# Side-chain replacements in a minibinder against naphthalene dioxygenase ferredoxin

The target is naphthalene dioxygenase ferredoxin, a small iron-sulfur protein that carries electrons within a bacterial system for oxidizing naphthalene.

Target sequence: MSQWIAACAVDDIEQEDVARFDHEGRTFAIYRSPDDAFFATDGVCTHEKVHLADGLVMDHIIECPKHNGRFDYRTGKAQGAPVCVSLTTYTVKVEGDQVWINLD

The site consists mainly of strands and loops, and it mixes acidic side chains with nonpolar ones. The binder is a 92-residue miniprotein that meets it with a set of β-strands.

Starting binder sequence: DFEGLVAKLTIRFAGGRLFWVVFDADGAVRIKVRNFRTGESRTIRLNISRRDAERAIRSEEFALRYFLAVLRELGFNTGVPFEYTYNVVDRQ

A model of the two together, with the target as the first chain:
């Protein structure tokens, strides 16, 4: 069963930025790209136990706040050392002013 | 030609405060603040002259001095020890 969860309002995230979303003991990072598309990954960096919403978004890259690990937030792909384990991504849709995430 | 260039400055202050600063050649400046002691995080956006933005991209020393002055205007204490990195990145 596909399950869409209301995550945040579109305006909760500035362009080229990231926000934290917590749901039922899980945590996620929601990204708004420079060209106004939305994406989602697991919230915790695979290299360090820090939250990616505390990191820096530049273009399609999220940089972890500790040890500067970099991922493409559109695909979860690790961009090289020190990170080598990719992030899990989740499908996102926008309806009106609401951002939805699919946990499947 | 500065089109597509950004300067990224990362400053880590003693006491756990981290700043990322992105100077875009068009004068847009984005500052991400993280305080590891308190958990506080926020983004500050402002604009500077194109001349100053281009100079921040040409000069690590200028970028650092300029940003420290910006931090003082925003009310942050810059009088504690810090480490920093500086990179110029081509977005195009």
């Amino acid at each position: 069963m596909s399950q869409w969860i209301a995550a945040c309002a579109v305006d909760d995230i500035e362009q080229e930025d990231v926000a934290r979303f917590d749901h039922e003991g899980r945590t996620f990072a929601i990204y708004r790209s420079p060209d106004d598309a939305f994406f989602a990954t697991d919230g915790v960096c695979t290299h360090e136990k820090v939250h990616l919403a505390d990191g820096l978004v530049m273009d399609h890259i999220i940089e972890c706040p500790k040890h500067n690990g970099r991922f493409d937030y559109r695909t979860g792909k690790a961009q090289g050392a020190p990170v080598c384990v990719s992030l899990t991504t989740y499908t996102v849709k926008v309806e009106g002013d609401q951002v939805w995430i699919n946990l499947d | 030609d500065f089109e597509g260039l950004v300067a990224k400055l990362t400053i880590r202050f003693a006491g756990g405060r981290l700043f990322w600063v992105v100077f875009d050649a068009d004068g847009a400046v984005r500052i991400k603040v993280r305080n590891f002691r308190t958990g506080e995080s926020r983004t500050i956006r402002l604009n500077i002259s194109r001349r100053d933005a281009e100079r921040a991209i040409r000069s690590e020393e200028f970028a650092l001095r300029y940003f420290l002055a910006v931090l003082r205007e925003l009310g942050f204490n810059t009088g504690v020890p810090f480490e920093y990195t500086y990179n110029v990145v081509d977005r195009q």

All structures and effects on binding described here are computed predictions, and none has been measured in a laboratory.

In the starting complex, binder Trp20, Val22, Phe36 and Val89 lie against a nonpolar patch made of target Gly55, Leu56, Met58 and Pro65. Binder Lys8, Arg30, Lys32, Arg34, Arg45 and Arg91 form salt bridges with the target's acidic residues Glu16, Asp17, Asp54, Asp59 and Glu63. Each trial alters the parent sequence, meaning the best design so far, and is compared with it.

## Trial 1: Trp20Met + Arg45Tyr

With Trp20Met + Arg45Tyr, predicted affinity is much lower. In the parent, Trp20 on strand 2 rests against target Gly55, Leu56 and Pro65 and hydrogen-bonds to Glu63. Arg45 on strand 4 touches target Glu14, hydrogen-bonds to the Gln15 backbone and pairs with Asp17.

The variant cannot be placed reliably on the target. Methionine lacks the broad ring and NH donor of tryptophan, and tyrosine lacks the charge of arginine, so either replacement or both could be responsible. Neither is kept.

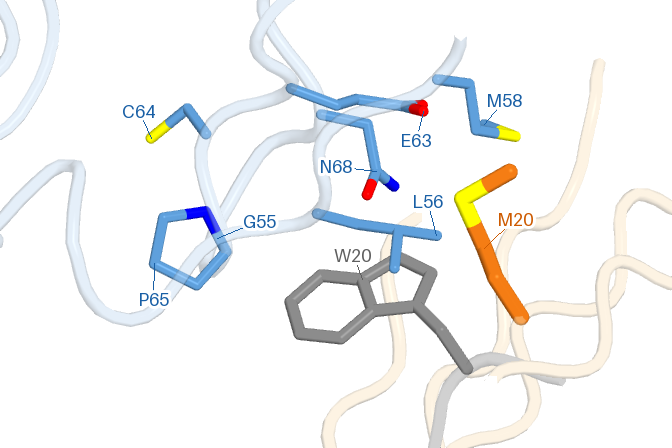
Trp20Met near target Gly55, Leu56, Glu63 and Pro65, with the old side chain in gray, the new one in orange and target residues in blue. These views use one predicted model apiece and draw its polar contacts as dashes; the description keeps to bonds found in a majority of the models.

## Trial 2: Arg12Met + Lys32Ala

The pair Arg12Met + Lys32Ala lowers predicted affinity sharply and is set aside. Arg12 on strand 1 only grazes target Pro65 and Asn68, whereas Lys32 on strand 3 forms a salt bridge with target Asp17 and hydrogen-bonds to the backbone of Ala53 and Gly55. No dependable arrangement emerges for the variant. The richer contacts of Lys32 make its loss the likelier cause, though this trial cannot separate the replacements.

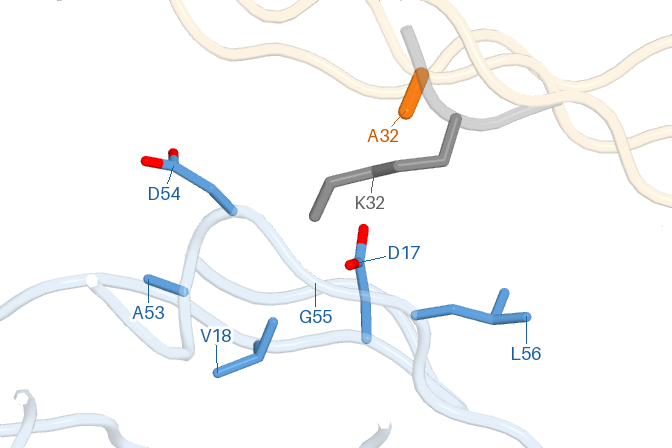
Lys32Ala beside target Asp17, Ala53, Asp54 and Gly55.

## Trial 3: Arg30Met

Arg30Met gives a far lower predicted affinity, so the parent stands. From strand 3, Arg30 pairs with target Glu16 and donates hydrogen bonds to the backbone of Glu16 and Val57. Methionine is also long and flexible, but it has neither charge nor donor, and the binder's placement becomes uncertain. The polar tip of this side chain appears to be what matters.

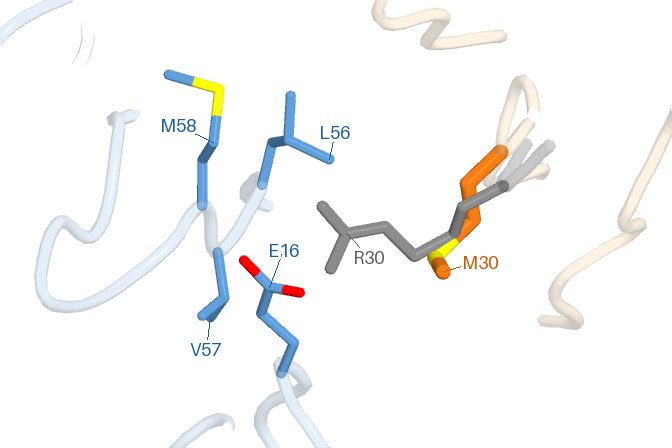
Arg30Met with target Glu16, Leu56, Val57 and Met58.

## Trial 4: Arg34His

Predicted affinity is much higher with Arg34His, which enters the parent sequence. Arg34 on strand 3 lies against target Asp54 and forms a salt bridge with it; histidine keeps the contact without the bridge. Elsewhere, binder Arg12 gains a hydrogen bond to the target's Pro65 backbone, Leu18 meets that proline, and Trp20 settles against target Glu63. Binder Arg30 loses its bond to the target's Glu16 backbone.

The compact ring may let the neighboring strands sit more closely on the target, a fit that could outweigh the lost charge pair.

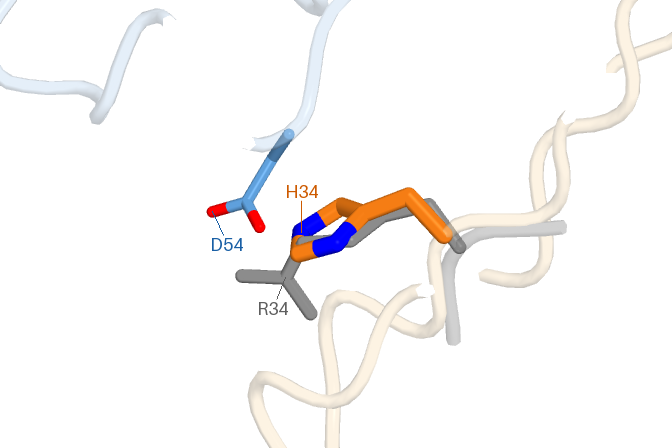
Arg34His next to target Asp54.

## Trial 5: Lys32Leu

Lys32Leu leaves predicted affinity far lower than that of the new parent and is not retained. Here Lys32 touches target Asp54 and hydrogen-bonds to the backbone of Ala53 and Gly55. Leucine makes only nonpolar contact, with target Gly55 and Leu56.

Binder Arg30 regains its backbone bond to target Glu16, but binder Arg12, Thr43 and Arg45 lose their polar links to target Pro65, Asp17 and Glu14, respectively. Hydrophobic contact seems a poor substitute for an ammonium group among backbone carbonyls.

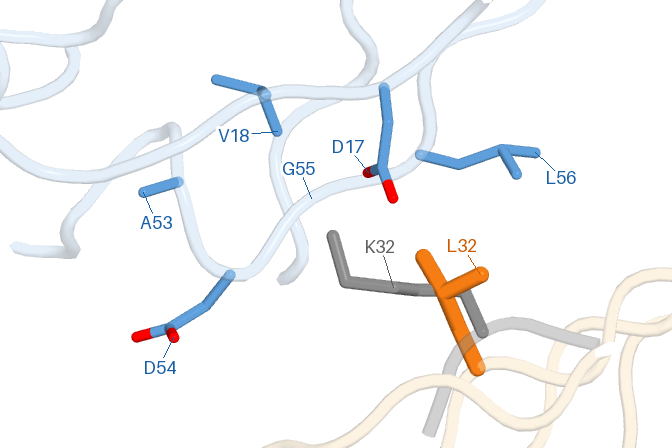
Lys32Leu facing target Ala53, Asp54, Gly55 and Leu56.

## Trial 6: Arg30Lys

Arg30Lys yields higher predicted affinity and is carried forward with His34. Lysine preserves the salt bridge to target Glu16 and the hydrogen bond to the Val57 backbone. It gives up arginine's close packing against Glu16 and bonds to that residue's backbone instead. Together with the methionine result, this suggests that the position needs a charged donor, and that the smaller ammonium group fits the carbonyls more easily.

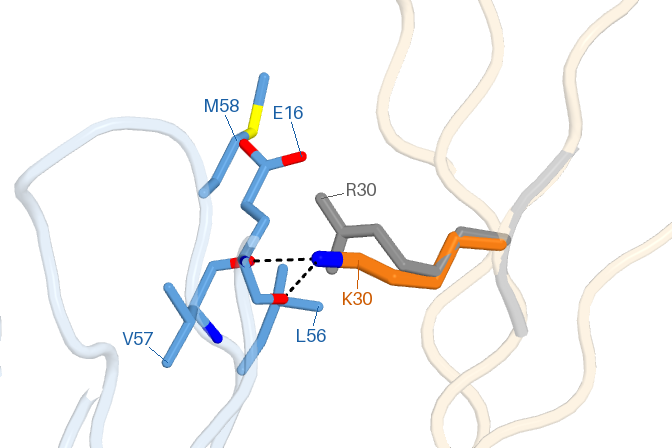
Arg30Lys alongside target Glu16 and Val57.

## Trial 7: Gly15Asp

With Gly15Asp, predicted affinity is essentially unchanged. Position 15 lies in a binder loop, where neither residue makes lasting contact with the target. The added negative charge is probably too far from the acidic site to matter. The parent keeps glycine.

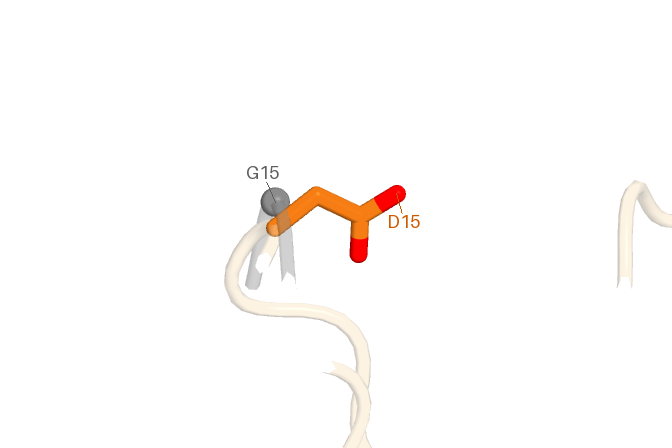
Gly15Asp, with no target residue near enough to be drawn.

## Trial 8: His34Asn

His34Asn results in much lower predicted affinity, and histidine stays. Both residues lie against target Asp54, and asparagine even adds a hydrogen bond to its backbone, so the contacts do not explain the loss. Since histidine outperforms both the longer arginine and the smaller asparagine, the shape of its ring may count for more than an added polar interaction.

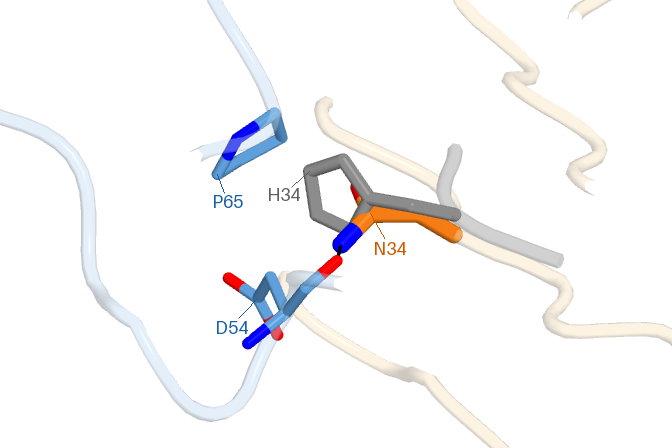
His34Asn with target Asp54 and Pro65.

## Trial 9: Ser41Arg

For Ser41Arg, predicted affinity is lower by a wide margin, and the replacement is dropped. Ser41 on strand 4 touches target Asp54 and hydrogen-bonds to it. Arginine exchanges that bond for a salt bridge, but binder Trp20 and Thr43 lose their hydrogen bonds to target Glu63 and Asp17, and binder Lys30 loses its salt bridge to target Glu16.

Making room for the long side chain may shift the whole binder. As at position 34, an arginine paired with target Asp54 fares worse than a more compact residue can.

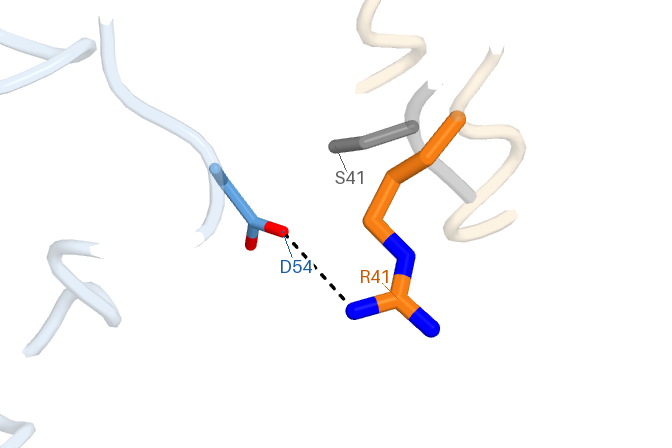
Ser41Arg beside target Asp54.

## Trial 10: Lys32Asn

Lys32Asn lowers predicted affinity greatly, so lysine remains. The parent's Lys32 lies along target Asp54 and Gly55 and bonds to the backbone of Ala53 and Gly55, while the variant has no well-defined binding mode. Asparagine can donate hydrogen bonds, but it is short and neutral. Alongside the leucine result, this implies a need for lysine's reach, its charge or both.

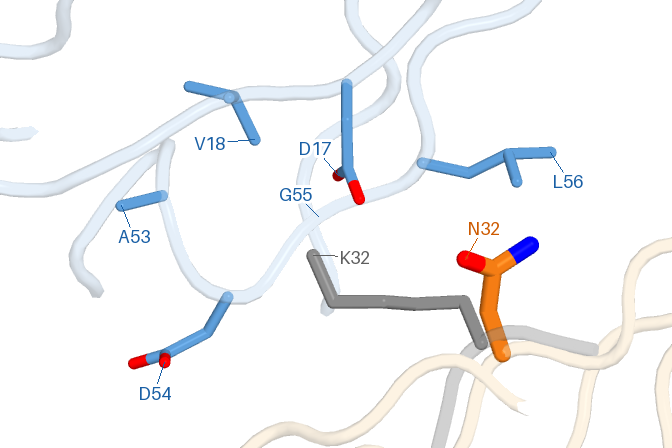
Lys32Asn laid onto the parent's pose, near target Asp17, Ala53, Asp54 and Gly55.

## Trial 11: Lys8Met + Lys30Tyr

The combination Lys8Met + Lys30Tyr has far lower predicted affinity and is discarded. Lys8 on strand 1 normally leans on target Leu56 and pairs with Glu63, while Lys30 engages target Glu16 and Val57. Both charges disappear, and the modelled complex is too uncertain to assign new contacts. Trial 3 suggests that the change at position 30 could suffice, which leaves the cost of Lys8Met unknown.

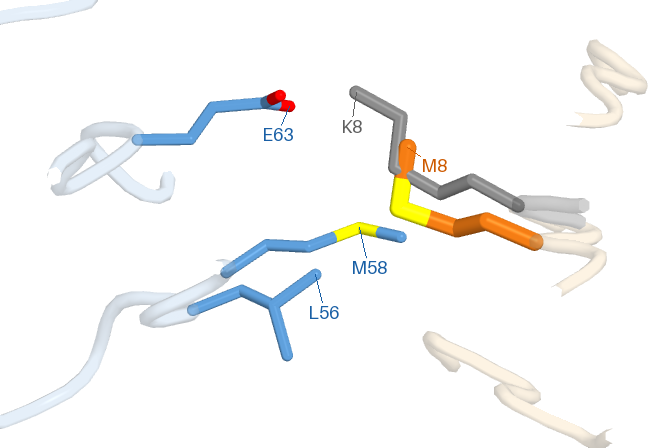
Lys8Met with target Leu56, Met58 and Glu63.

## Trial 12: Phe36Tyr

Predicted affinity is lower with Phe36Tyr, and the parent is retained. Phe36 reaches from a binder loop to target Pro65. Tyrosine keeps this contact, extends to target Val50 and Lys66, and hydrogen-bonds to the Lys66 backbone. These additions do not account for the decline, although stripping water from a hydroxyl can cost more than its new bond repays.

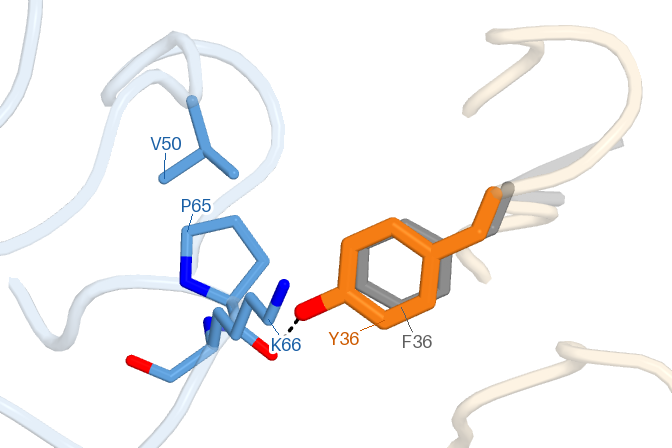
Phe36Tyr near target Val50, Pro65 and Lys66.

## Trial 13: Phe36Ser

Phe36Ser also gives lower predicted affinity and is not adopted. Serine loses the contact with target Pro65 and finds no stable alternative. Aromatic rings stack well against proline, so removing this one plausibly explains the loss in this parent.

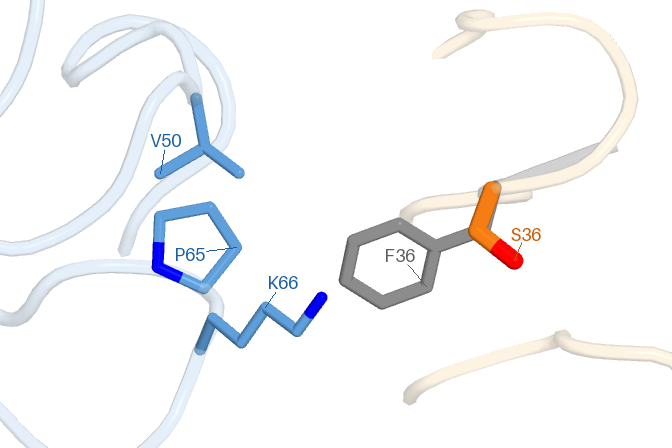
Phe36Ser opposite target Val50, Pro65 and Lys66.

## Trial 14: Phe23Ala + Asp90Arg

With Phe23Ala + Asp90Arg, predicted affinity is higher, and both replacements join the parent sequence. Neither position 23 on strand 2 nor position 90 on strand 5 contacts the target consistently, before or after. Binder Gln92 gains a hydrogen bond from its backbone to target Asp59, while binder Lys8 no longer touches target Leu56.

The effect appears to be indirect. Exchanging aspartate for arginine makes the binder more positive, which could suit an acidic site, and removing the phenyl ring could adjust how the strands sit. Neither replacement can be credited alone.

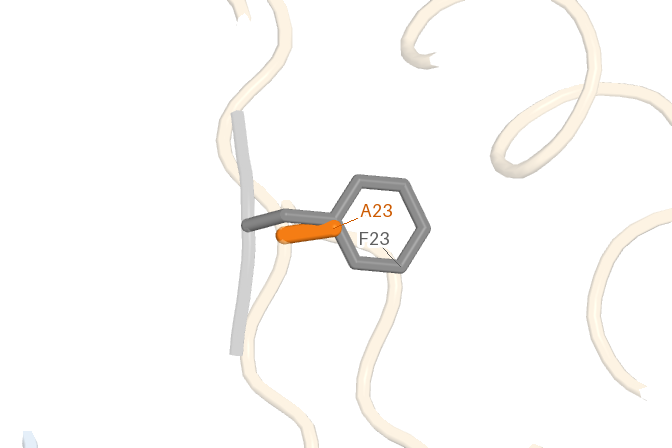
Phe23Ala, with no target residue close enough to appear.

## Trial 15: Phe36Ser

Made in the parent that now carries Ala23 and Arg90, Phe36Ser leaves predicted affinity about the same. Phe36 here touches target Pro65 and Lys66, and serine again holds no steady contact. The contrast with trial 13 suggests that the ring's value depends on the rest of the binder, though the contacts do not show why. Phenylalanine is kept.

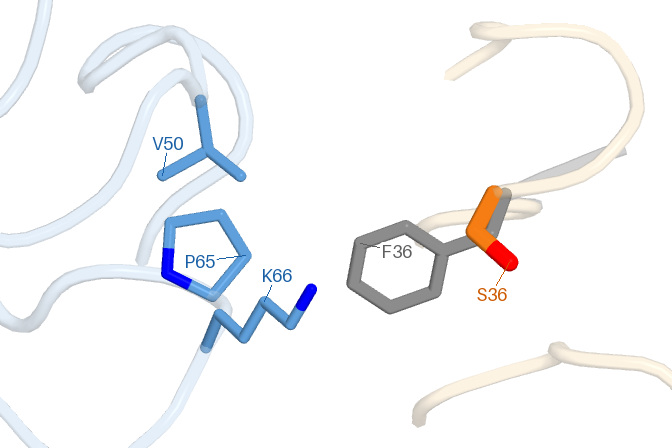
Phe36Ser with target Val50, Pro65 and Lys66.

## Trial 16: Leu18Val

Leu18Val makes no appreciable difference to predicted affinity, and leucine stays. Leu18 on strand 2 sits against target Pro65, which the shorter valine only brushes. Binder Trp20 also loses its packing against target Glu63 and Cys64. These particular contacts seem to contribute little in this parent.

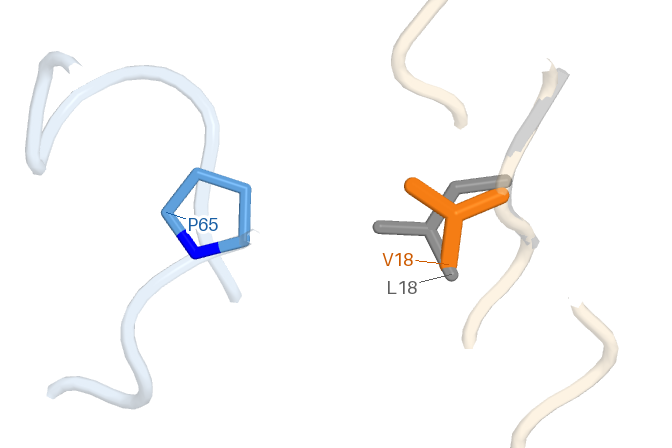
Leu18Val next to target Pro65.

## Trial 17: Phe36Trp

For Phe36Trp, predicted affinity is roughly level with that of the parent, which is retained. The indole keeps the contacts with target Pro65 and Lys66 and adds Val50. Since serine, phenylalanine and tryptophan fare alike in this background, covering more of this patch appears to bring little benefit.

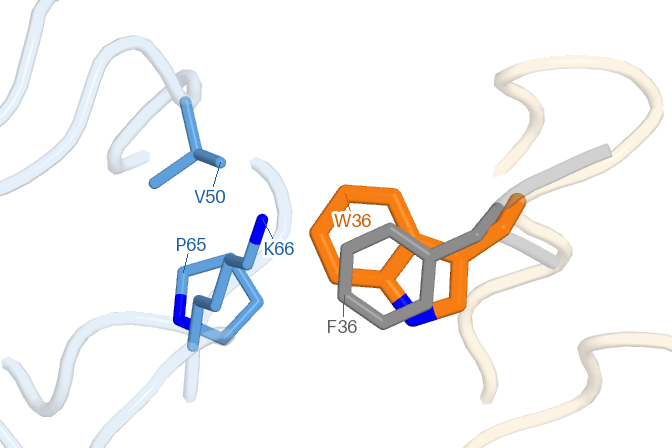
Phe36Trp beside target Val50, Pro65 and Lys66.

## Trial 18: Arg91Leu

Arg91Leu lowers predicted affinity and is not kept. Arg91, in the binder's C-terminal loop, forms salt bridges with target Glu16 and Asp59 and lies against Met58 and Asp59. Leucine retains only the Met58 contact. Binder Lys8 and Val22 now touch that methionine while Val6 leaves it, and binder Gln92 loses its bond to target Asp59. The rearranged nonpolar contacts apparently cannot make up for the lost polar ones.

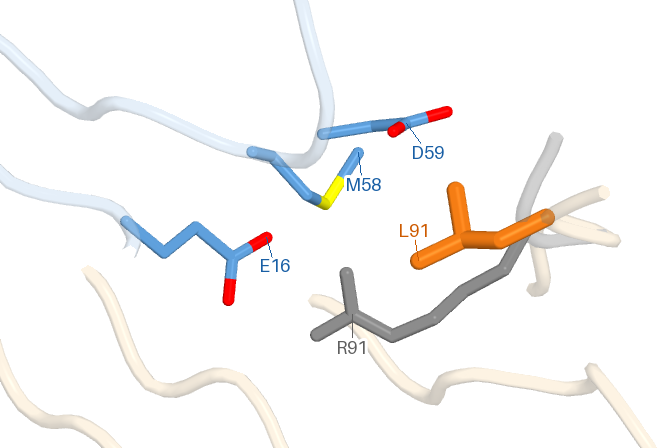
Arg91Leu with target Glu16, Met58 and Asp59.

## The resulting design: Phe23Ala + Arg30Lys + Arg34His + Asp90Arg

The best design of the series is the variant from trial 14. Its predicted affinity is much higher than that of the starting sequence, and its interface is modelled with confidence.

Final binder sequence: DFEGLVAKLTIRFAGGRLFWVVADADGAVKIKVHNFRTGESRTIRLNISRRDAERAIRSEEFALRYFLAVLRELGFNTGVPFEYTYNVVRRQ

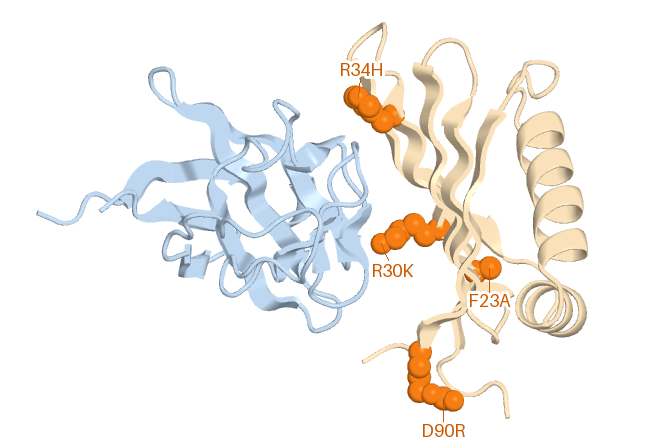
The whole final complex, with the target in pale blue, the binder in pale orange and the side chains that differ from the start as orange spheres.

## What this target wants from a binder

The predictions point most clearly to binder strand 3. They favor lysine at position 30, for target Glu16 and the Val57 backbone, and lysine at position 32, for the backbone of target Ala53 and Gly55. Around target Asp54 they favor histidine at binder position 34 and serine at 41. At position 91, arginine is preferred to leucine, probably because it pairs with target Glu16 and Asp59.

In the modelled complex, binder Trp20 spans target Gly55, Leu56 and Pro65, valines 6, 22 and 89 cover target Leu56 and Met58, and Lys8 and Arg45 pair with target Glu63 and Glu14. None of these is varied alone, so their individual worth is uncertain. Binder Ala23 and Arg90 are favored as a pair. Positions 15 and 18 tolerate the replacements tried, and position 36 accepts serine or tryptophan once that pair is present.

The predictions argue against neutral side chains at binder positions 30 and 32, arginine or asparagine at 34, arginine at 41 and, in the parent where it is tried, tyrosine at 36. Overall, they favor positive groups that reach the target's backbone carbonyls and acidic side chains without disturbing neighboring contacts, and they do not reward an extra salt bridge or hydrogen bond for its own sake.